# Designing a nanobody against a bacterial PilZ domain protein

The target is a bacterial PilZ domain-containing protein: MPTKVSESKQAHGQSTERRRGRRMNSRVPVRLEWDDAGGKRSSAEAHTRIINPYGCMVVLPHSLVLEQRVALTNLSTHSSNAAIIVWKGQSRPDGWEYGVELVAPEMDFWGLEL

The starting nanobody, numbered sequentially like the target: QVQLVESGGGLVQAGGSLRLSCAASGFTVSSHMMHWYRQAPGKEREWVAAIARGKGETHYADSVKGRFTISRDNAKNTVYLQMNSLKPEDTAVYYCNVREFSIEDFLIPYWGQGTQVTVSS

Predicted starting complex, target first:
Amino acid sequence: MPTKVSESKQAHGQSTERRRGRRMNSRVPVRLEWDDAGGKRSSAEAHTRIINPYGCMVVLPHSLVLEQRVALTNLSTHSSNAAIIVWKGQSRPDGWEYGVELVAPEMDFWGLEL
Amino acid sequence: QVQLVESGGGLVQAGGSLRLSCAASGFTVSSHMMHWYRQAPGKEREWVAAIARGKGETHYADSVKGRFTISRDNAKNTVYLQMNSLKPEDTAVYYCNVREFSIEDFLIPYWGQGTQVTVSS
Repeated sequence: MPTKVSESKQAHGQSTERRRGRRMNSRVPVRLEWDDAGGKRSSAEAHTRIINPYGCMVVLPHSLVLEQRVALTNLSTHSSNAAIIVWKGQSRPDGWEYGVELVAPEMDFWGLEL
Repeated sequence: QVQLVESGGGLVQAGGSLRLSCAASGFTVSSHMMHWYRQAPGKEREWVAAIARGKGETHYADSVKGRFTISRDNAKNTVYLQMNSLKPEDTAVYYCNVREFSIEDFLIPYWGQGTQVTVSS
């Protein structure tokens, strides 16, 4: 069934598990940009740890909050998209791990077929 | 069980208006980013609008900006798409969508069955 997207005719509906999504352990270079609490534009570069068509996980040395709006740029493809922080992990020596959800996911944002 | 049920589609003249509804169950709409997509015959599904969790900031595709408004009613656990100034090119099946995050499964999408909107000239 060669559909990425909505394959699933029974794509997402037939499985006994809630189709885990095609998550990938990928190190994609990205930039996140946001307005901090003082209204100043901040940015950070990182490599993703996991991606799928709807978002990614990254580690950042900045303390962001759930619902923080960010601009996410794939530095390999130069594509940009609005995104939102939807999960924040525990503190670690290099910052925090974040789940990042794309607002308007494009099928080829990551430059891979997913 | 996550379920999304769209309604409100129909036949409307160009320039007219429709309001679509997406009744959600199995989760709380205000704690998720909720989306509308559409798929015209013979075309790929395209993103239309989103409303963020929490305060509910809204986002729109350029093709609908200024004409469509996404909103939600948390008490009814329902998301709406108000469509004004409809054009024949808005004809499509409209789908509601949500993504669930978990560490184990990451972002998993759920879709409704869709509701048909037909705009005649």

All structures and binding effects here are computed predictions, not laboratory measurements.

## D to E at position 105, L to H at 107, Y to H at 110

Would these CDR3 substitutions make predicted binding worse or better? Worse. H107 keeps leucine's backbone hydrogen bond to target N52 and its packing against Y54 and E101, adding G55 as the pose shifts. Binder positions 105 and 110 make no steady contact before or after, so the contacts leave the decline unexplained.

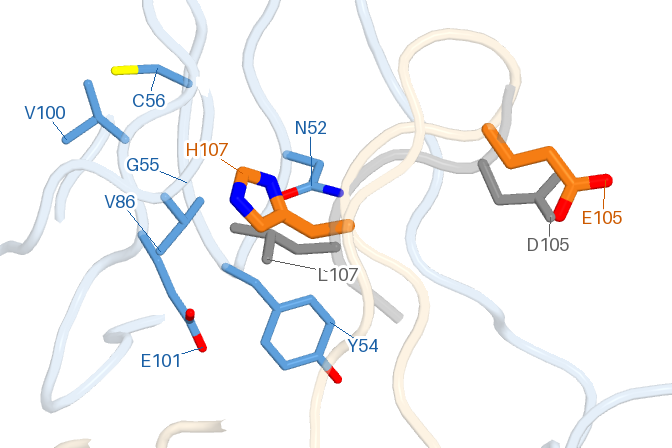
L to H at position 107 and D to E at 105 (old side chains gray, new orange), with target N52, Y54 and E101 in blue. These views use one predicted model apiece and draw its polar contacts as dashes; only those that persist from model to model count as bonds in the text.

## F to W at position 101, E to G at 104, L to Q at 107

Does this CDR3 trio leave predicted affinity intact? No, it drops sharply, and the complex cannot be placed reliably. In the parent sequence, F101 lies against target M57, W87 and G99, while E104 hydrogen-bonds through its backbone to target R23. Tryptophan may be too bulky, or glycine may loosen the loop.

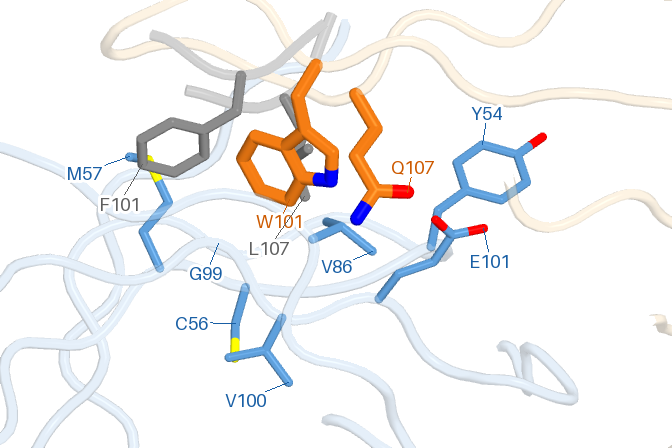
F to W at position 101 and L to Q at 107, with target Y54, M57 and G99.

## F to G at position 106, L to P at 107

Is this CDR3 pair predicted to improve on the parent sequence? Yes, and both substitutions carry forward. F106 covered target I50, N52, G55, C56 and M57, whereas glycine only grazes the first two. P107 retains leucine's contacts and adds target G55.

The pose shifts: binder H35 gains a hydrogen bond to target E101, binder F101 reaches V86, and binder I103 trades its bond to R23 for packing on M57. Flexible glycine beside rigid proline may allow a turn that seats the neighboring residues better.

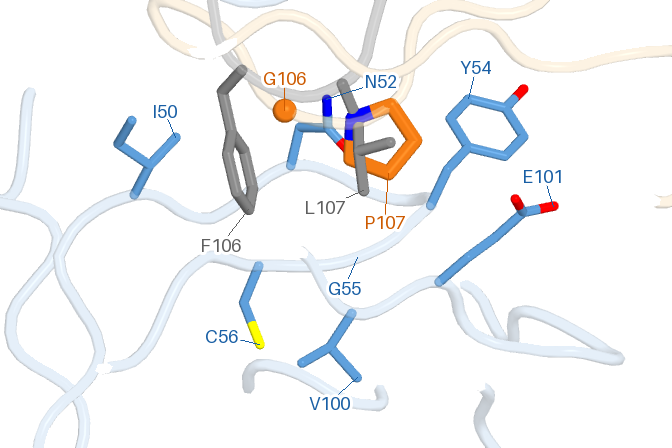
F to G at position 106 and L to P at 107, with target I50, N52 and Y54.

## E to M at position 104, P to V at 107

Would these CDR3 substitutions improve predicted binding? Probably not; it looks far worse. Valine reproduces proline's contacts, and methionine skims target I50 as glutamate did. Binder W111 gains target Y54, while binder I103 loses M57. These small differences hardly explain the fall, though losing proline's backbone constraint could contribute.

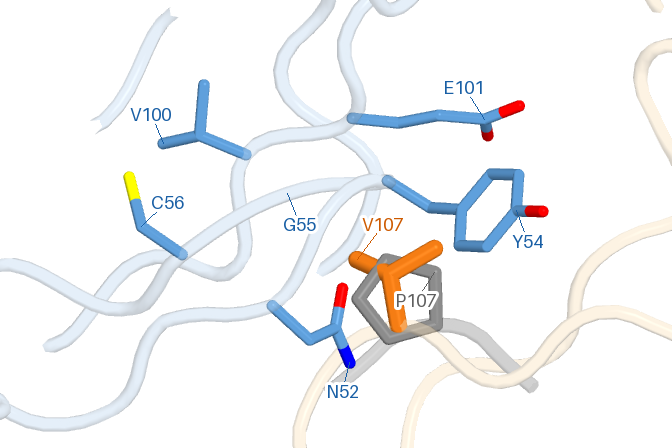
P to V at position 107, with target N52, Y54 and G55.

## E to W at position 104, D to Y at 105, Y to F at 110

Would three new aromatics in CDR3 help or hurt predicted binding? Neither. W104 still only brushes target I50, and F110 stays out of steady contact. Y105 loses aspartate's packing on target H12 but keeps the bond to N52, which uses its backbone and needs no particular side chain.

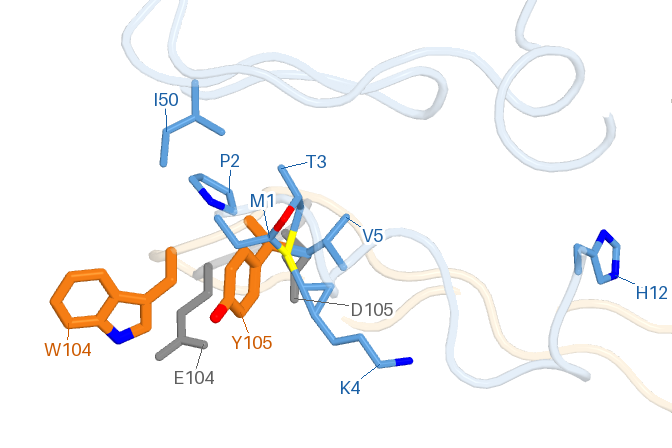
D to Y at position 105 and E to W at 104, with target H12 and I50.

## R to Y at position 53, I to Y at 103, P to F at 107, Y to M at 110

Does predicted affinity survive these CDR2 and CDR3 substitutions? No, it drops. Contacts do grow: Y53 adds target I84 and V86, Y103 hydrogen-bonds to target E97, and F107 spreads onto target V86, G99 and V100. M110 remains uninvolved. But the pose shifts, breaking hydrogen bonds from binder H35 to E101 and binder D105 to N52. The added bulk may displace more than it contributes.

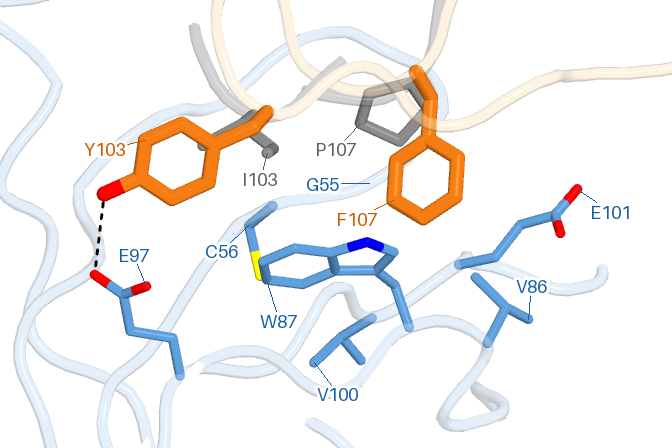
P to F at position 107 and I to Y at 103, with target V86, W87 and E97.

## R to S at position 53, R to Y at 99, P to V at 107

Is this CDR2 and CDR3 variant a predicted improvement? No, it is a large step backward, with no dependable pose. It removes R53's packing on target E67, the proline, and R99, which forms a salt bridge with target E101 and a hydrogen bond to the L102 backbone. Neutral tyrosine cannot replace that charge pair, one plausible cause.

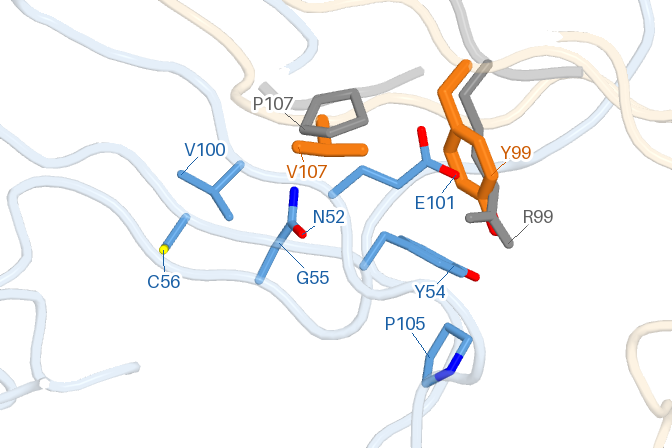
P to V at position 107 and R to Y at 99, with target Y54 and E101.

## A to T at position 50, P to R at 107, P to N at 109, Y to W at 110

Would one CDR2 and three CDR3 substitutions make a better binder? Probably not; the prediction is far worse and the pose uncertain. Binder A50 only grazed target V103, and Y110 had no steady partner. Both prolines, however, rested on target Y54. Proline rings pack well against aromatics, and the polar replacements may forfeit that fit.

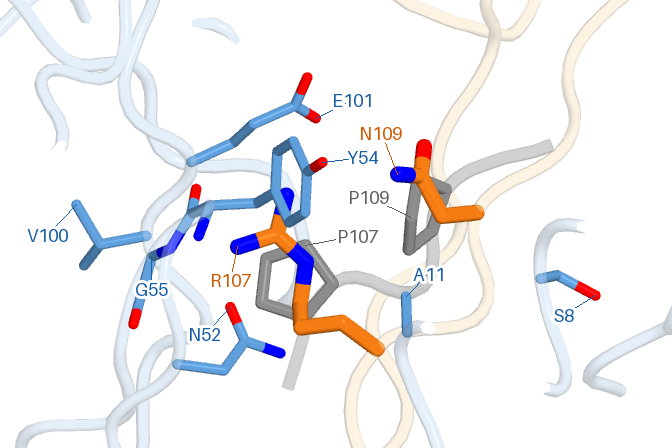
P to R at position 107 and P to N at 109, laid onto the parent's pose beside target N52 and Y54.

## E to F at position 100, F to I at 101, P to F at 107

Would this CDR3 set weaken or strengthen predicted binding? Weaken it. Binder position 100 finds no steady partner either way, and I101 loses phenylalanine's reach to target V86. F107 again spreads across more target surface, and again the pose shifts and binder D105 loses its bond to N52. That repetition suggests a large ring at 107 disturbs the loop.

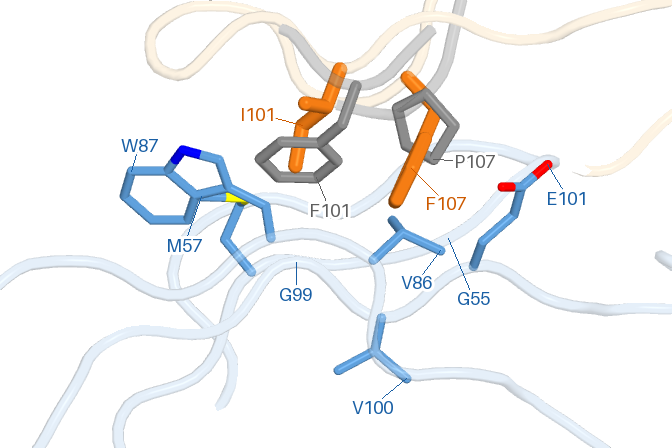
P to F at position 107 and F to I at 101, with target M57, V86 and W87.

## E to D at position 57, D to R at 105, P to S at 107

Does predicted affinity hold with these substitutions? No, it falls steeply. In CDR2, D57 keeps the salt bridge to target R69 but loses the packing. In CDR3, R105 gives up target H12, and S107 loses target G55 and E101. The shifted pose adds CDR2 backbone bonds to target E67, which apparently cannot offset the thinner packing.

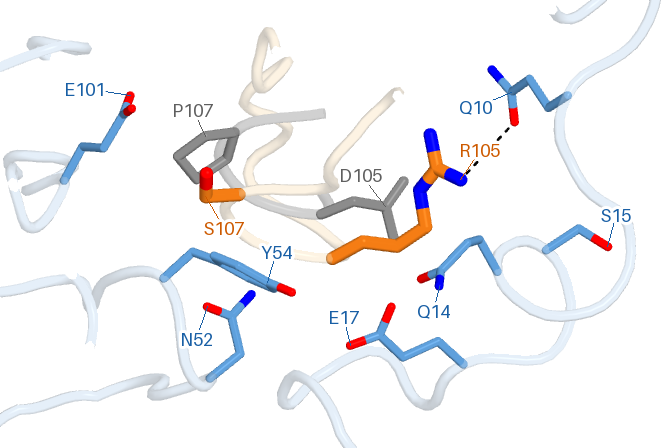
P to S at position 107 and D to R at 105, with target N52, Y54 and E101.

## R to H at position 53, D to Y at 105, G to I at 106

Is this variant predicted to beat the parent sequence? No, it is a step backward. H53 adds target I84, and I106 packs against target R23, I50 and N52. Y105 leaves N52 for target I50, M57 and W87, while binder F101 and I103 both lose M57, and I103 also loses W87. Tyrosine at 105 kept its N52 bond earlier, so replacing glycine may be what rearranges the loop.

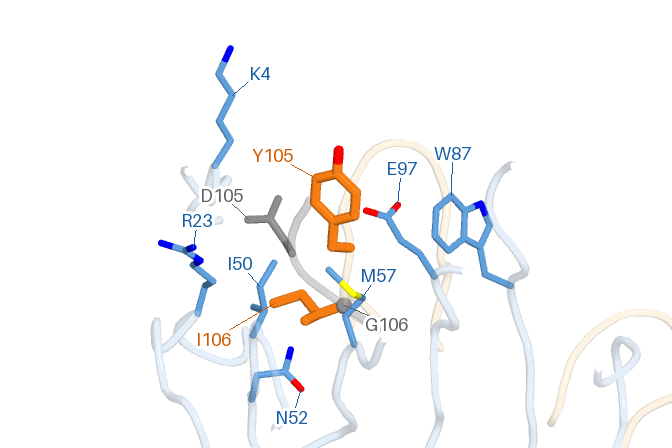
D to Y at position 105 and G to I at 106, with the old binder laid onto the new pose beside target I50, M57 and W87.

## A to P at position 52, R to K at 99, E to R at 104, D to Y at 105

Would these substitutions improve predicted binding? Probably, yes, and all four join the parent sequence. K99 preserves the salt bridge to target E101 and packing on Y54, but loses L102 and P105. In CDR2, P52 grazes target E67 instead of I84. R104 still skims target I50, and Y105 drops target H12 while holding N52. Contacts do not explain the gain, although removing two negative charges might suit a site containing target E67 and E101.

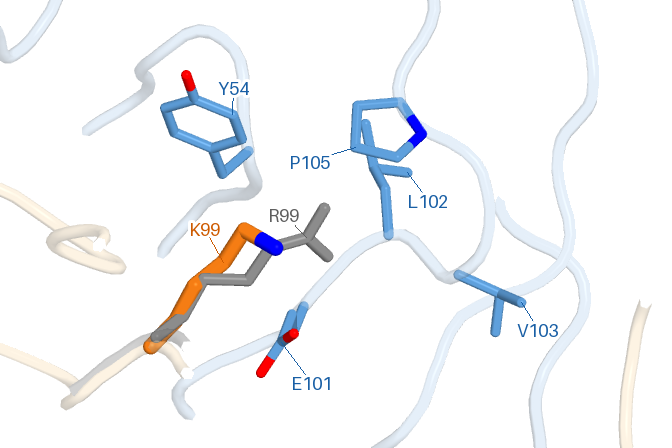
R to K at position 99, with target Y54, E101 and L102.

## P to N at position 52, I to P at 103, P to N at 107

Would rearranging the prolines make predicted binding worse or better? Neither. Binder N52 packs against target I84, while P103 keeps target W87 and loses M57. N107 gives up target G55 but hydrogen-bonds to the V100 backbone, perhaps compensating for the missing proline. The pose shifts, and binder Y105 loses its bond to target N52.

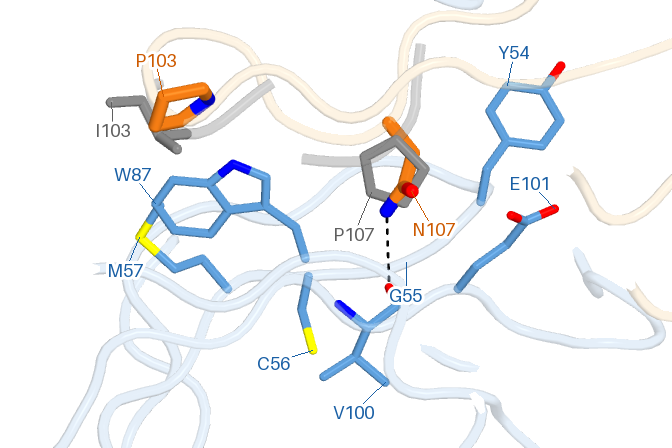
P to N at position 107 and I to P at 103, with the old binder laid onto the new pose beside target W87 and V100.

## E to D at position 57, I to E at 103, P to K at 107

Do these charged residues preserve predicted affinity? No, it plunges, and no reliable pose emerges. Binder E57 was only brushing target R69. The other substitutions put charges where the binder packed against target M57, W87 and Y54, and shedding water to sit on such surfaces is probably costly.

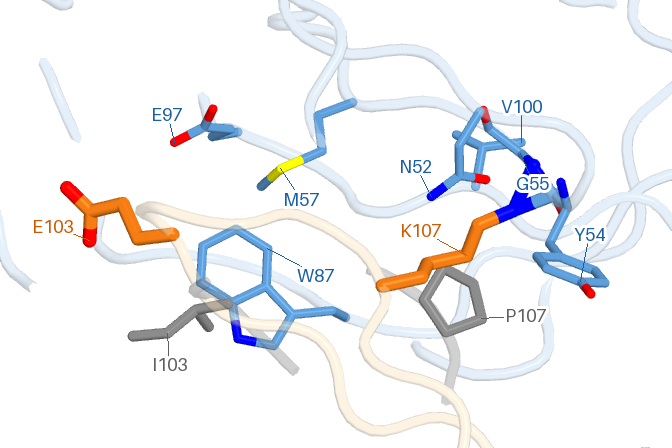
P to K at position 107 and I to E at 103, with target Y54, M57 and W87.

## M to F at position 33, P to A at 52, F to L at 101, P to L at 107

Is this design, spanning all three CDRs, a predicted improvement? No, it is a large step backward. F33 matches methionine's contacts with target I84, E101 and V103, and A52 still grazes target E67. As the pose shifts, L101 loses target V86 and G99, and L107 loses G55. Leucine may fill these spaces less well than the rings it replaces.

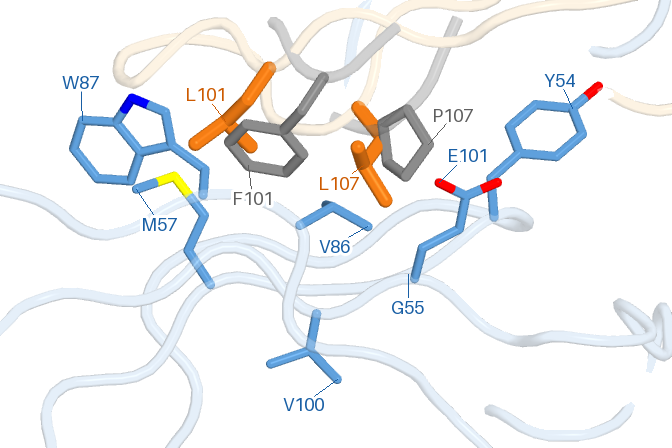
P to L at position 107 and F to L at 101, with target G55, V86 and W87.

## P to I at position 52, K to R at 55, I to L at 103, R to A at 104

Would these CDR2 and CDR3 substitutions help? Probably not; predicted binding looks unchanged. In a shifted pose, I52 gains target I84 and L103 loses target M57 while keeping W87. Binder position 55 has no steady contact either way. A104 brushes target I50 just as arginine did, suggesting this side chain matters little.

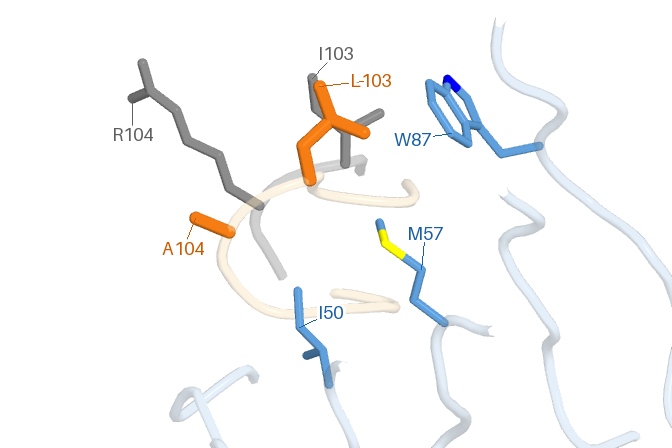
I to L at position 103 and R to A at 104, with target I50, M57 and W87.

## V to F at position 29, E to D at 57, I to P at 103

Would one substitution in each CDR make predicted binding worse or better? Better, and all three carry forward. D57 turns a glancing contact with target R69 into a salt bridge. P103 keeps target W87 but loses M57, and may stiffen the loop. Binder position 29 makes no steady contact either way, and the shifted pose takes binder P107 off target E101. D57 and P103 both appeared in unsuccessful designs, so credit belongs to the combination.

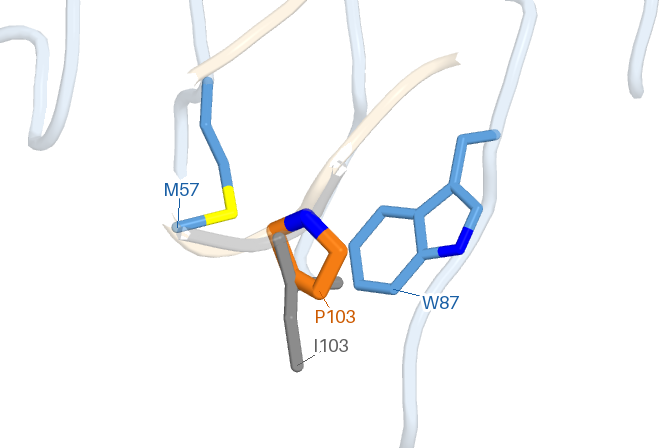
I to P at position 103, with target M57 and W87.

## K to Y at position 99, F to M at 101, G to S at 106, P to M at 109

Does this CDR3 set leave predicted affinity intact? No, it drops sharply, with no trustworthy pose. It removes the lysine beside target E101, the ring covering target C56, M57, V86, W87 and G99, the flexible glycine, and a proline on target Y54. Any of these losses could contribute.

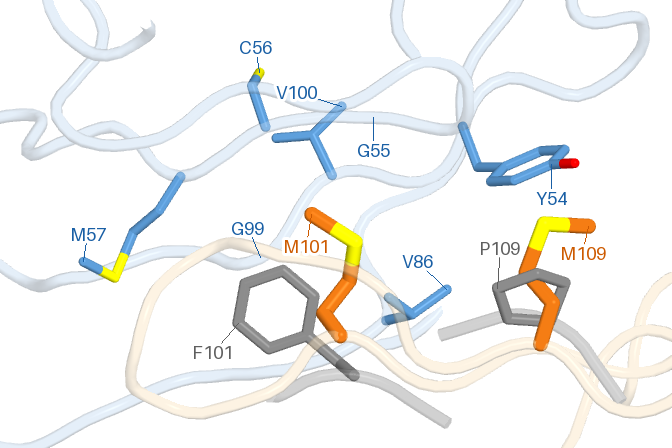
F to M at position 101 and P to M at 109, laid onto the parent's pose beside target Y54, M57 and V86.

## What this target wants

The best design, the one that introduces F29, D57 and P103, is predicted to bind far better than the starting nanobody, with a confidently modelled interface: QVQLVESGGGLVQAGGSLRLSCAASGFTFSSHMMHWYRQAPGKEREWVAAIPRGKGDTHYADSVKGRFTISRDNAKNTVYLQMNSLKPEDTAVYYCNVKEFSPRYGPIPYWGQGTQVTVSS

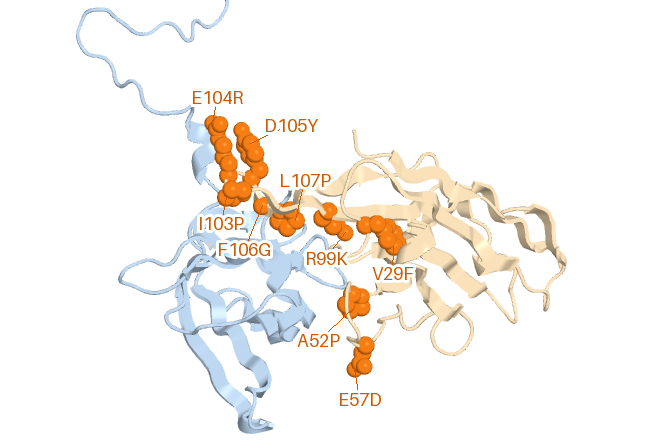
The final complex, with the target pale blue, the binder pale orange and side chains that differ from the start as orange spheres.

The predictions favor a compact, shaped CDR3. Keep phenylalanine at 101 against the target's M57, V86 and W87, and a small nonpolar residue such as proline at 103 on W87. Glycine at 106 and prolines at 107 and 109 suit the surface around target Y54, with the backbones of 105 and 107 bonding to target N52. Position 99 favors a positive side chain near target E101, while 104 is permissive.

Outside CDR3, binder M33, H35, W47 and H59 surround target V103, with H35 hydrogen-bonding to E101 and W47 to the V103 backbone. Complementary charges complete the modelled interface: binder R53 pairs with target E67, and binder D57 with target R69.

The predictions argue against bulk or charge at 107, acid at 103, tyrosine at 99, and replacing F101 or G106, although each was tried only alongside other substitutions. Extra contacts alone are a poor guide, since large side chains often gain them while their neighbors lose hold.